# Fitting an antibody to a Ner winged helix domain

Our target was a Ner winged helix-turn-helix DNA-binding domain-containing protein from Desulfoluna, possibly just one domain of it.

Target sequence: MTKTSMTKDEIKKDLRAIGLRPIDLAIKAEVSRSMVSHVMAGRYPGSPVRGVIADALKKEPSDIWPPKC

The starting antibody Fv: VH: QVQLQQSAAELARPGASVKMSCKASGYNFSFFNMHWIKQRPGQGLEWIGYIFPGDGDTEYNQKFRDKTTLTADKSSSTAYMQLSSLTSEDSAVYYCARADIGTAVLKYWGQGTLVTVSA VL: QAVVTQESALTTSPGETVTLTCRSSTGAVATSNYANWVQEKPDHLFTGLIGGTSTRAPGVPARFSGSLIGDKAALTITGAQTEDEAIYFCALIHNYRWVFGGGTKLTVL

Predicted structure:
Amino acid sequence: MTKTSMTKDEIKKDLRAIGLRPIDLAIKAEVSRSMVSHVMAGRYPGSPVRGVIADALKKEPSDIWPPKC
Amino acid sequence: QVQLQQSAAELARPGASVKMSCKASGYNFSFFNMHWIKQRPGQGLEWIGYIFPGDGDTEYNQKFRDKTTLTADKSSSTAYMQLSSLTSEDSAVYYCARADIGTAVLKYWGQGTLVTVSA
Amino acid sequence: QAVVTQESALTTSPGETVTLTCRSSTGAVATSNYANWVQEKPDHLFTGLIGGTSTRAPGVPARFSGSLIGDKAALTITGAQTEDEAIYFCALIHNYRWVFGGGTKLTVL
């Protein structure tokens, strides 16, 4: 009950800590930068872009966007 | 060949500021985070922060946030660190190190800049 | 803030396998912490060996390997050599910020 989603800013900072930018993910996922930004903000929970972000951070998607409960 | 050449040792008084440099060569300076690390005599390493020279974005260890300012000049391929309000606790060797993309390995280090703070 | 803990000193002999460990106060070390290993030789000669848990930097001898063992990051030197005598630091990324361990002095006799 105390675990919350990472914010968009936290995701961006985690990526920057390993030298990655949101545009690098957009290229990899073959989507627009705005789509990556939306998914980092928690929108479109069914998007495969969530998997691309999780893989880049070496986290499970549920560590970034915990299930609601 | 990647090289990180740091500026000369600094002798400073308490309360002053110093600004040191790290000149990079042998790679594209704008694409890699530049880290700054502190080593006090007889002690281990403390991470200070990094700068991404491509856009100037920084991240700091919270311990050093009010102590340090990281900047970069893309045209000279030089990263800078300024230490303010110096105390004896700031006497150390300060290193720059380049982190690789994705793996974050700190392969290349500068030779260090010694800062001595004395009354 | 997280505390990263390493053995203070280890002794090995040439040809032996030695493993250095890196523990986090916040819990088990994961690949998401991008464990980094740095070697310090005399007169402040630093070089990075491993990042991202297990990725060797170019030119690092194959006897150095990185892994996760139990709850810790580990640096294994398979067939230690006398020139491997050094201080080894690990660093972990926690919450986009880096934390160094205290370093392990490895003696090769």
């Amino acid at each position: 009950m105390t675990k919350t989603s990472m914010t968009k800013d936290e995701i961006k900072k985690d990526l920057r800590a390993i030298g990655l930018r949101p545009i690098d993910l957009a290229i990899k996922a073959e989507v627009s930068r705005s789509m990556v930004s939306h998914v980092m903000a928690g929108r479109y929970p069914g998007s495969p872009v969530r998997g691309v972000i999780a893989d880049a951070l070496k986290k499970e998607p549920s560590d970034i966007w915990p299930p609601k409960c | 060949q990647v090289q990180l050449q740091q500026s000369a040792a600094e002798l400073a008084r308490p309360g002053a500021s110093v600004k040191m440099s790290c000149k990079a060569s042998g790679y594209n300076f704008s694409f890699f985070n530049m880290h700054w690390i502190k080593q006090r005599p007889g002690q281990g390493l403390e991470w200070i922060g990094y700068i991404f020279p491509g856009d100037g974005d920084t991240e700091y260890n919270q311990k050093f946030r009010d102590k340090t300012t990281l900047t970069a000049d893309k045209s000279s391929s030089t990263a800078y660190m300024q230490l303010s309000s110096l105390t004896s606790e700031d006497s150390a060797v300060y290193y720059c190190a380049r982190a690789d993309i994705g793996t974050a390995v700190l392969k290349y280090w500068g030779q260090g800049t010694l800062v001595t703070v004395s009354a | 803030q997280a505390v990263v803990t390493q053995e203070s000193a280890l002794t090995t002999s040439p040809g032996e396998t030695v493993t250095l460990t890196c523990r986090s106060s916040t819990g088990a070390v994961a690949t998401s912490n991008y464990a980094n290993w740095v070697q310090e030789k005399p007169d402040h000669l630093f070089t990075g060996l491993i990042g991202g848990t297990s990725t060797r930097a170019p030119g690092v001898p194959a006897r150095f390997s990185g892994s996760l063992i139990g709850d810790k990051a580990a640096l294994t030197i398979t067939g230690a050599q006398t020139e491997d005598e050094a201080i080894y630091f690990c660093a972990l990324i926690h919450n986009y910020r880096w934390v160094f361990g205290g370093g392990t002095k490895l003696t090769v006799l």

The site spanned two stretches of the target: K13 to R21, which ran from a helix into a loop, and A56 to K59, which did the same. Both mixed basic and hydrophobic side chains. I numbered each chain sequentially, without an antibody numbering scheme.

Every structure here was a computer model, and every binding outcome a prediction rather than a measurement. In each round, a script made replacements in the best design so far, the incumbent.

## Round 1: heavy G to S at position 102, light Y to T at position 96

This double mutant was predicted to bind less avidly than the incumbent, our starting design. Heavy G102, in CDR-H3, had made a backbone-to-backbone hydrogen bond with target I18. Light Y96, in CDR-L3, had rested against target K13 and D14, its backbone hydrogen-bonding to D14. The variant could not be placed reliably. Losing either glycine's flexibility or tyrosine's broad ring might have been responsible, and we kept neither replacement.

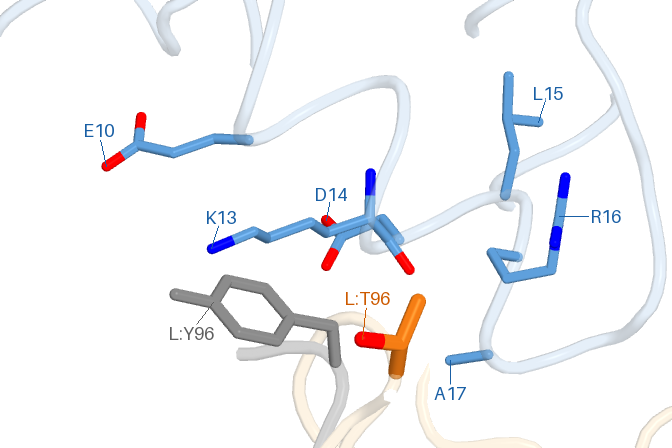
Light Y to T at position 96, laid onto the earlier pose near target K13 and D14, with the old side chain gray, the new orange and the target blue. Here and below, any dashes link polar atoms that lie close in one sampled model; some don't hold up in repeat predictions, and the text doesn't count them.

## Round 2: light Y to P at position 34, light N to D at position 95

The binder bearing these replacements was expected to engage the target far less tightly than the incumbent. Light Y34, in CDR-L1, had covered target I18, L57 and K58 and hydrogen-bonded to the A56 backbone, while light N95 only grazed target D14. No dependable pose emerged. Proline probably could not cover that patch, and the new aspartate may have repelled D14.

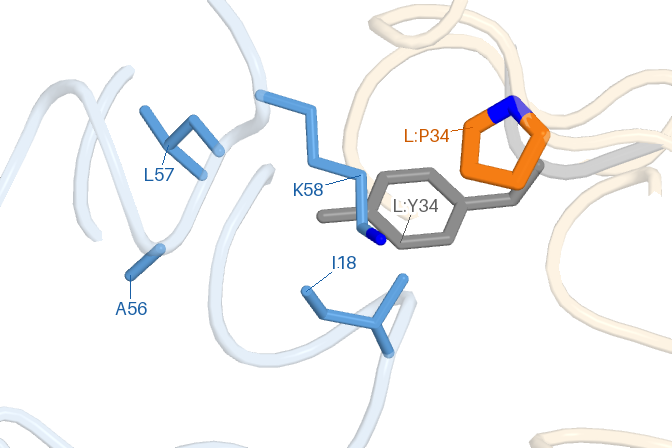
Light Y to P at position 34, laid onto the earlier pose by target I18, A56, L57 and K58.

## Round 3: heavy N to H at position 33, D to S at position 100, I to L at position 101

The predicted effect on binding was strongly negative. Heavy N33, in CDR-H1, had hydrogen-bonded to the backbone of target R16, while heavy D100 and I101 merely brushed the area around target I18. Histidine may have been too bulky for that bond, but without a trustworthy model I could not apportion blame.

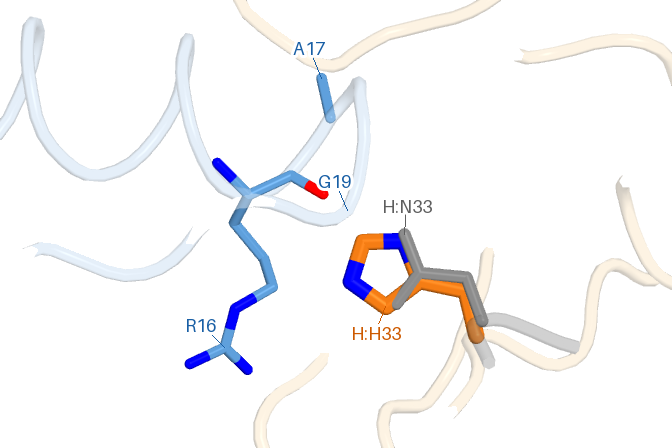
Heavy N to H at position 33, laid onto the earlier pose by target R16, A17 and G19.

## Round 4: heavy F to D at position 52, heavy T to D at position 103, light Y to F at position 34

Relative to the incumbent, this trio seemed to favor complex formation strongly in the model. Heavy F52, in CDR-H2, had leaned on target R16 and R21; aspartate formed salt bridges with both. Heavy T103 had no stable partner, whereas aspartate there paired with target K58. Light F34 gave up the hydrogen bond to target A56 but still covered I18, L57 and K58. Nearby, heavy I101 settled against target L20.

Acids meeting a basic surface offered a plausible explanation, although no replacement was tested alone. We carried all three forward.

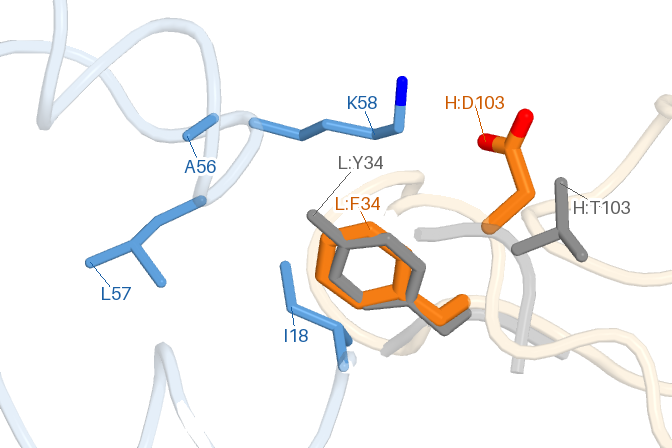
Light Y to F at position 34 and heavy T to D at position 103, with target I18, A56, L57 and K58.

## Round 5: heavy Y to M at position 50, light N to L at position 95

This mutant was predicted to bind far less avidly than the new incumbent. Heavy Y50, in CDR-H2, had touched target A17 and hydrogen-bonded to its backbone. Methionine lay against R16 and A17 but had no hydroxyl to offer. Light position 95 still only skimmed target D14, so the lost bond was my leading suspect.

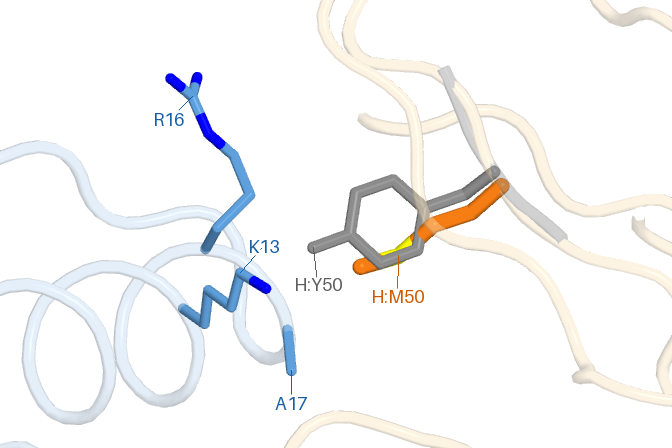
Heavy Y to M at position 50, with target K13, R16 and A17.

## Round 6: heavy S to Y at position 30, heavy N to I at position 33, light F to Q at position 34

The binder bearing these three was expected to engage the target much less tightly. Heavy position 30 lost a backbone hydrogen bond to target R21, and heavy I33 traded the bond to target R16 for packing against R16, G19 and R21. Light Q34 hydrogen-bonded to target A56 but let go of L57. Heavy Y50 also lost its bond to target A17, and heavy D52 its salt bridge to R21. The added contacts apparently did not repay these losses.

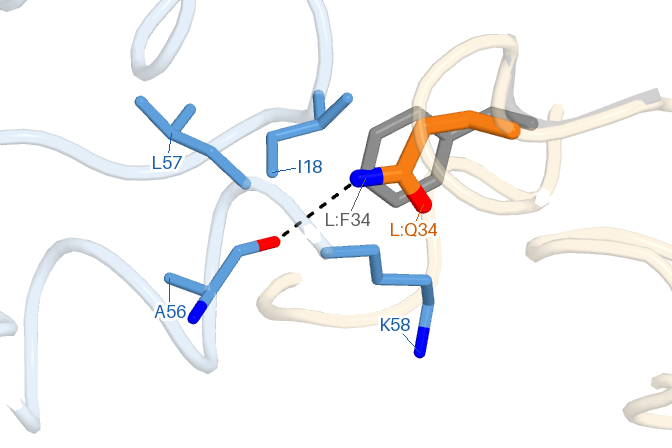
Light F to Q at position 34, with target I18, A56, L57 and K58.

## Round 7: heavy F to L at position 31, light T to K at position 31

The computed effect on binding was positive. Heavy position 31, in CDR-H1, made no lasting target contact before or after, and light position 31, in CDR-L1, lay against target K58 either way. Heavy Y50 picked up packing against target R16, but the contacts did not really explain the gain. Both replacements joined the incumbent.

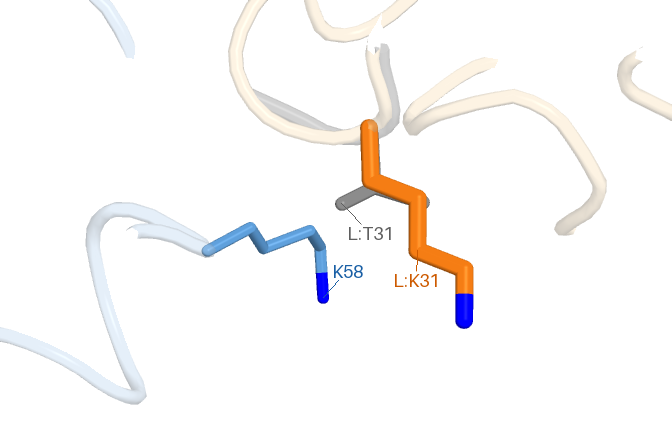
Light T to K at position 31, with target K58.

## Round 8: heavy D to S at position 57, heavy D to N at position 100, light I to H at position 93

Relative to the incumbent, these replacements seemed to disfavor the modelled complex strongly. Heavy D57 had formed a salt bridge with target R16, heavy D100 had grazed target I18, and light I93 had pressed on target A17. No credible pose remained. Removing two acids opposite a basic site may have hurt, as may placing polar histidine against alanine.

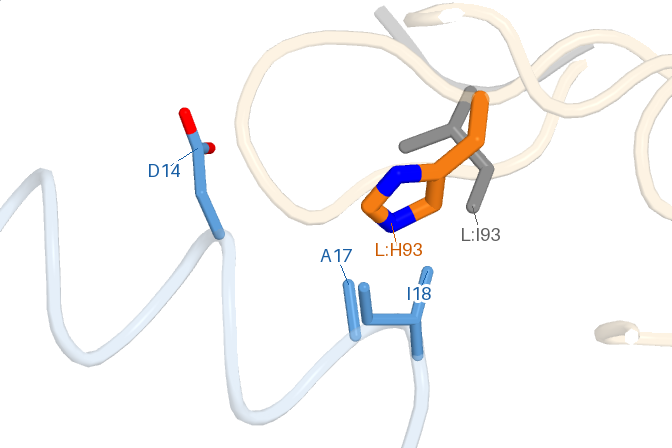
Light I to H at position 93, laid onto the earlier pose by target D14, A17 and I18.

## Round 9: heavy D to E at position 100, light A to T at position 30

This mutant was predicted to bind about as well as the incumbent. Glutamate preserved the charge and the glancing contact with target I18, and neither residue at light position 30 held the target. These peripheral positions apparently tolerated mild changes, and the incumbent stayed.

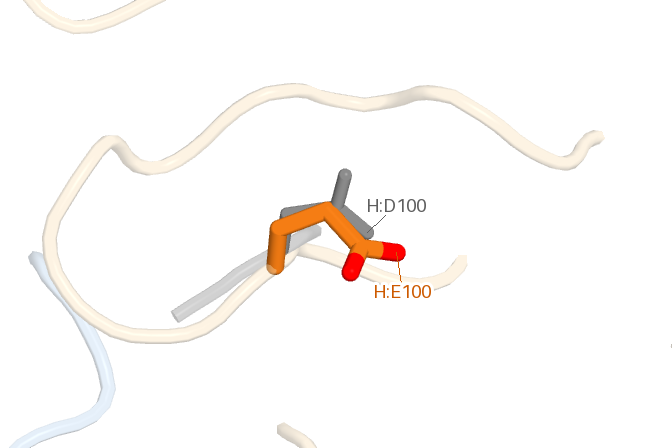
Heavy D to E at position 100, with no target residue close enough to draw.

## Round 10: heavy D to F at position 52, light K to T at position 31, light F to Y at position 34

The binder bearing these three reversions was expected to engage the target far less tightly. It took a different pose. Heavy F52 lay on target V31, S32 and M35, away from R16, and light T31 lost target K58. Light Y34 left the I18 patch for target I27 and K28, hydrogen-bonding to D24. I read these contacts as signs of a displaced binder, with the cause unresolved.

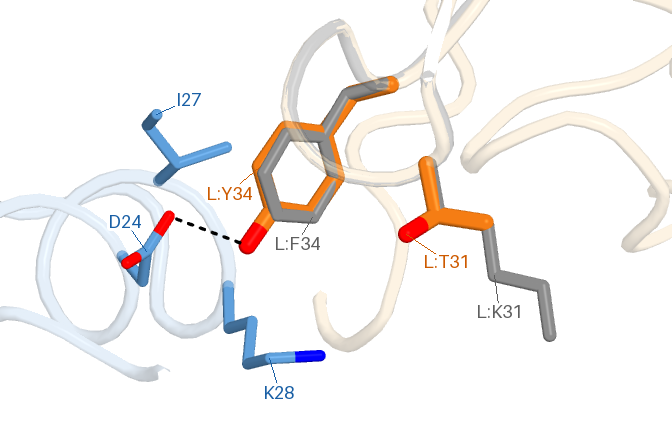
Light F to Y at position 34 and K to T at position 31, with the old binder laid onto the new pose by target D24, I27 and K28.

## Round 11: light K to H at position 31, light W to F at position 98

The predicted effect on binding was neutral. Light H31 met target K58 as lysine had, and light position 98 still only brushed target A17. Heavy E59 gained a salt bridge to target K13, while light I93 slipped off A17. Lysine therefore looked dispensable, though we kept the incumbent.

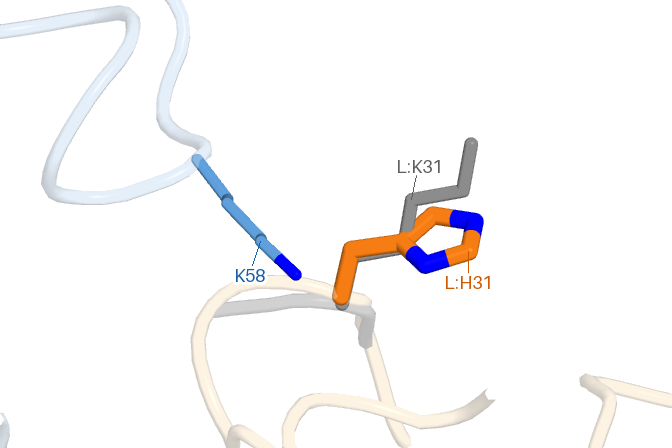
Light K to H at position 31, with target K58.

## Round 12: heavy S to R at position 30, heavy I to L at position 101, light F to Y at position 34

Relative to the incumbent, this set seemed to disfavor complex formation markedly in the model. Heavy position 30 had no stable contact either way, though arginine brought positive charge toward a basic target. Heavy position 101 moved from target L20 to G19, perhaps sacrificing hydrophobic contact. Light Y34 kept its packing and added hydrogen bonds to the target A56 and L57 backbones, so extra bonds did not guarantee a better prediction.

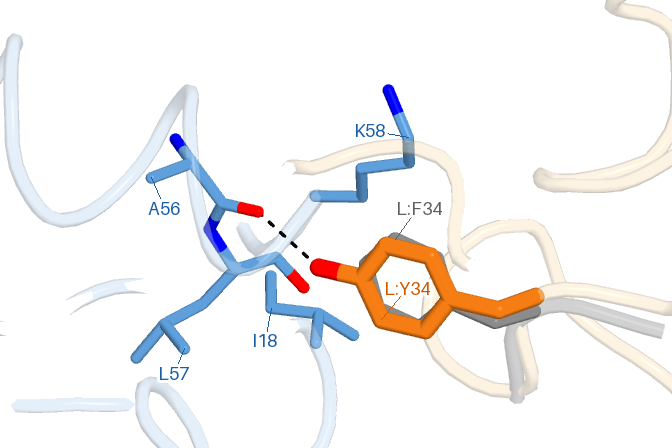
Light F to Y at position 34, with target I18, A56, L57 and K58.

## Round 13: light F to L at position 34, light N to Y at position 95

This mutant was predicted to bind much less avidly. Light L34 reached target I18 and K58 but missed L57, and light Y95 stayed at the fringe of target D14. The pose shifted, parting heavy Y50 from target R16, heavy A104 from I18, and light I93 from A17. Leucine may have been too small to span the patch, although bulk at position 95 could also have contributed.

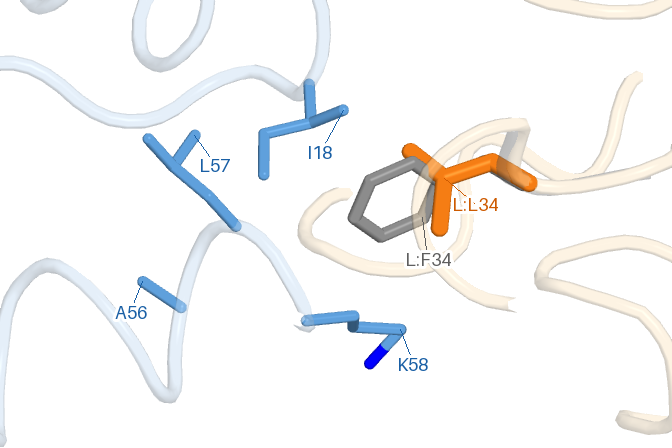
Light F to L at position 34, with target I18, A56, L57 and K58.

## Round 14: heavy D to F at position 52, heavy D to E at position 57, light K to T at position 31

The binder bearing these replacements was expected to engage the target about as tightly as the incumbent, which stayed. Both heavy positions lost their salt bridges to target R16: F52 rested on R21, and E57 hardly reached R16. Light T31 kept contact with target K58 and added a hydrogen bond to its backbone, perhaps compensating.

So heavy D52 was not indispensable. Round 10 had shared two of these replacements, which cast suspicion on its light Y34, although the difference at heavy position 57 clouded that comparison.

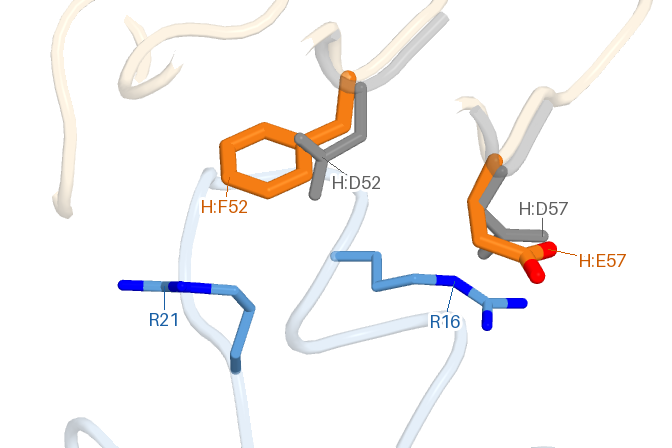
Heavy D to F at position 52 and D to E at position 57, with target R16 and R21.

## Round 15: heavy I to A at position 101, G to D at position 102, A to V at position 104

The computed effect on binding was strongly negative. In CDR-H3, heavy I101 had lain against target L20, G102 had hydrogen-bonded to the I18 backbone, and A104 had touched I18. The pose moved, and all three contacts vanished. This loop probably needed a close fit, which shortening one side chain and enlarging two disrupted.

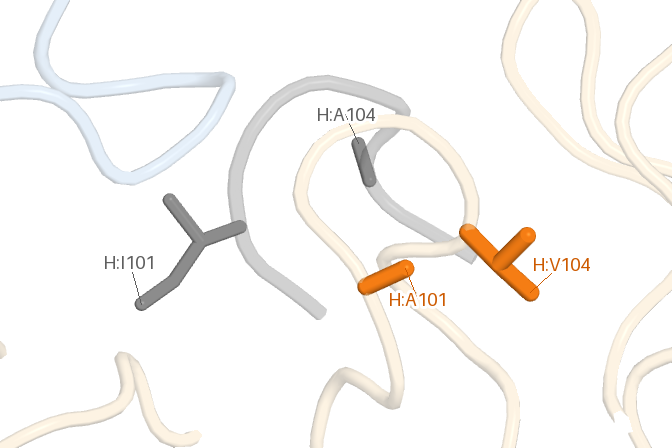
Heavy I to A at position 101 and A to V at position 104, with the old binder laid onto the new pose and no target residue close enough to draw.

## What the predictions favored

The best design came from round 7, combining its replacements with those of round 4. It had a confidently modelled interface and was predicted to bind far better than the start.

Final sequence: VH: QVQLQQSAAELARPGASVKMSCKASGYNFSLFNMHWIKQRPGQGLEWIGYIDPGDGDTEYNQKFRDKTTLTADKSSSTAYMQLSSLTSEDSAVYYCARADIGDAVLKYWGQGTLVTVSA VL: QAVVTQESALTTSPGETVTLTCRSSTGAVAKSNFANWVQEKPDHLFTGLIGGTSTRAPGVPARFSGSLIGDKAALTITGAQTEDEAIYFCALIHNYRWVFGGGTKLTVL

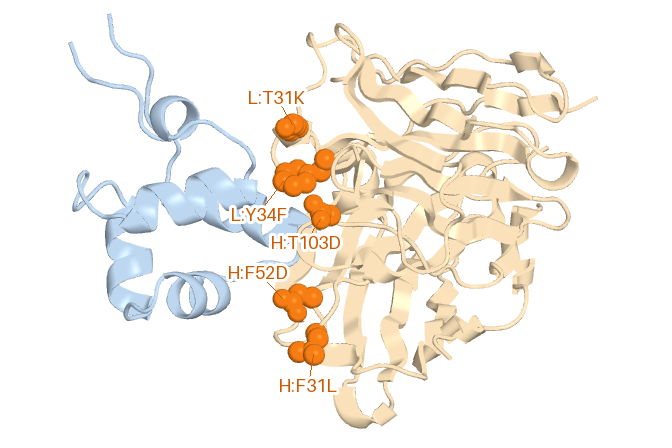
The final complex, with the target pale blue, the binder pale orange and side chains differing from the start as orange spheres.

The predictions favored acids facing the target's basic residues: heavy D52, D55 and D57 around R16, with some room for substitution, and heavy D103 opposite K58. They favored polar side chains that reached the target backbone, heavy N33 to R16 and heavy Y50 to A17. They also favored phenylalanine at light position 34, spanning target I18, L57 and K58. Heavy I101 supplied hydrophobic contact with target L20, small heavy G102 and A104 fitted against I18, and light I93 and Y96 covered A17 and K13.

Since replacements always came in groups, my cautions remained inferences. The predictions argued against exchanging light F34, even for tyrosine, and against crowding CDR-H3, giving up the backbone hydrogen bonds, or neutralizing several acids together. Light N95 also seemed best left alone, despite its faint contact.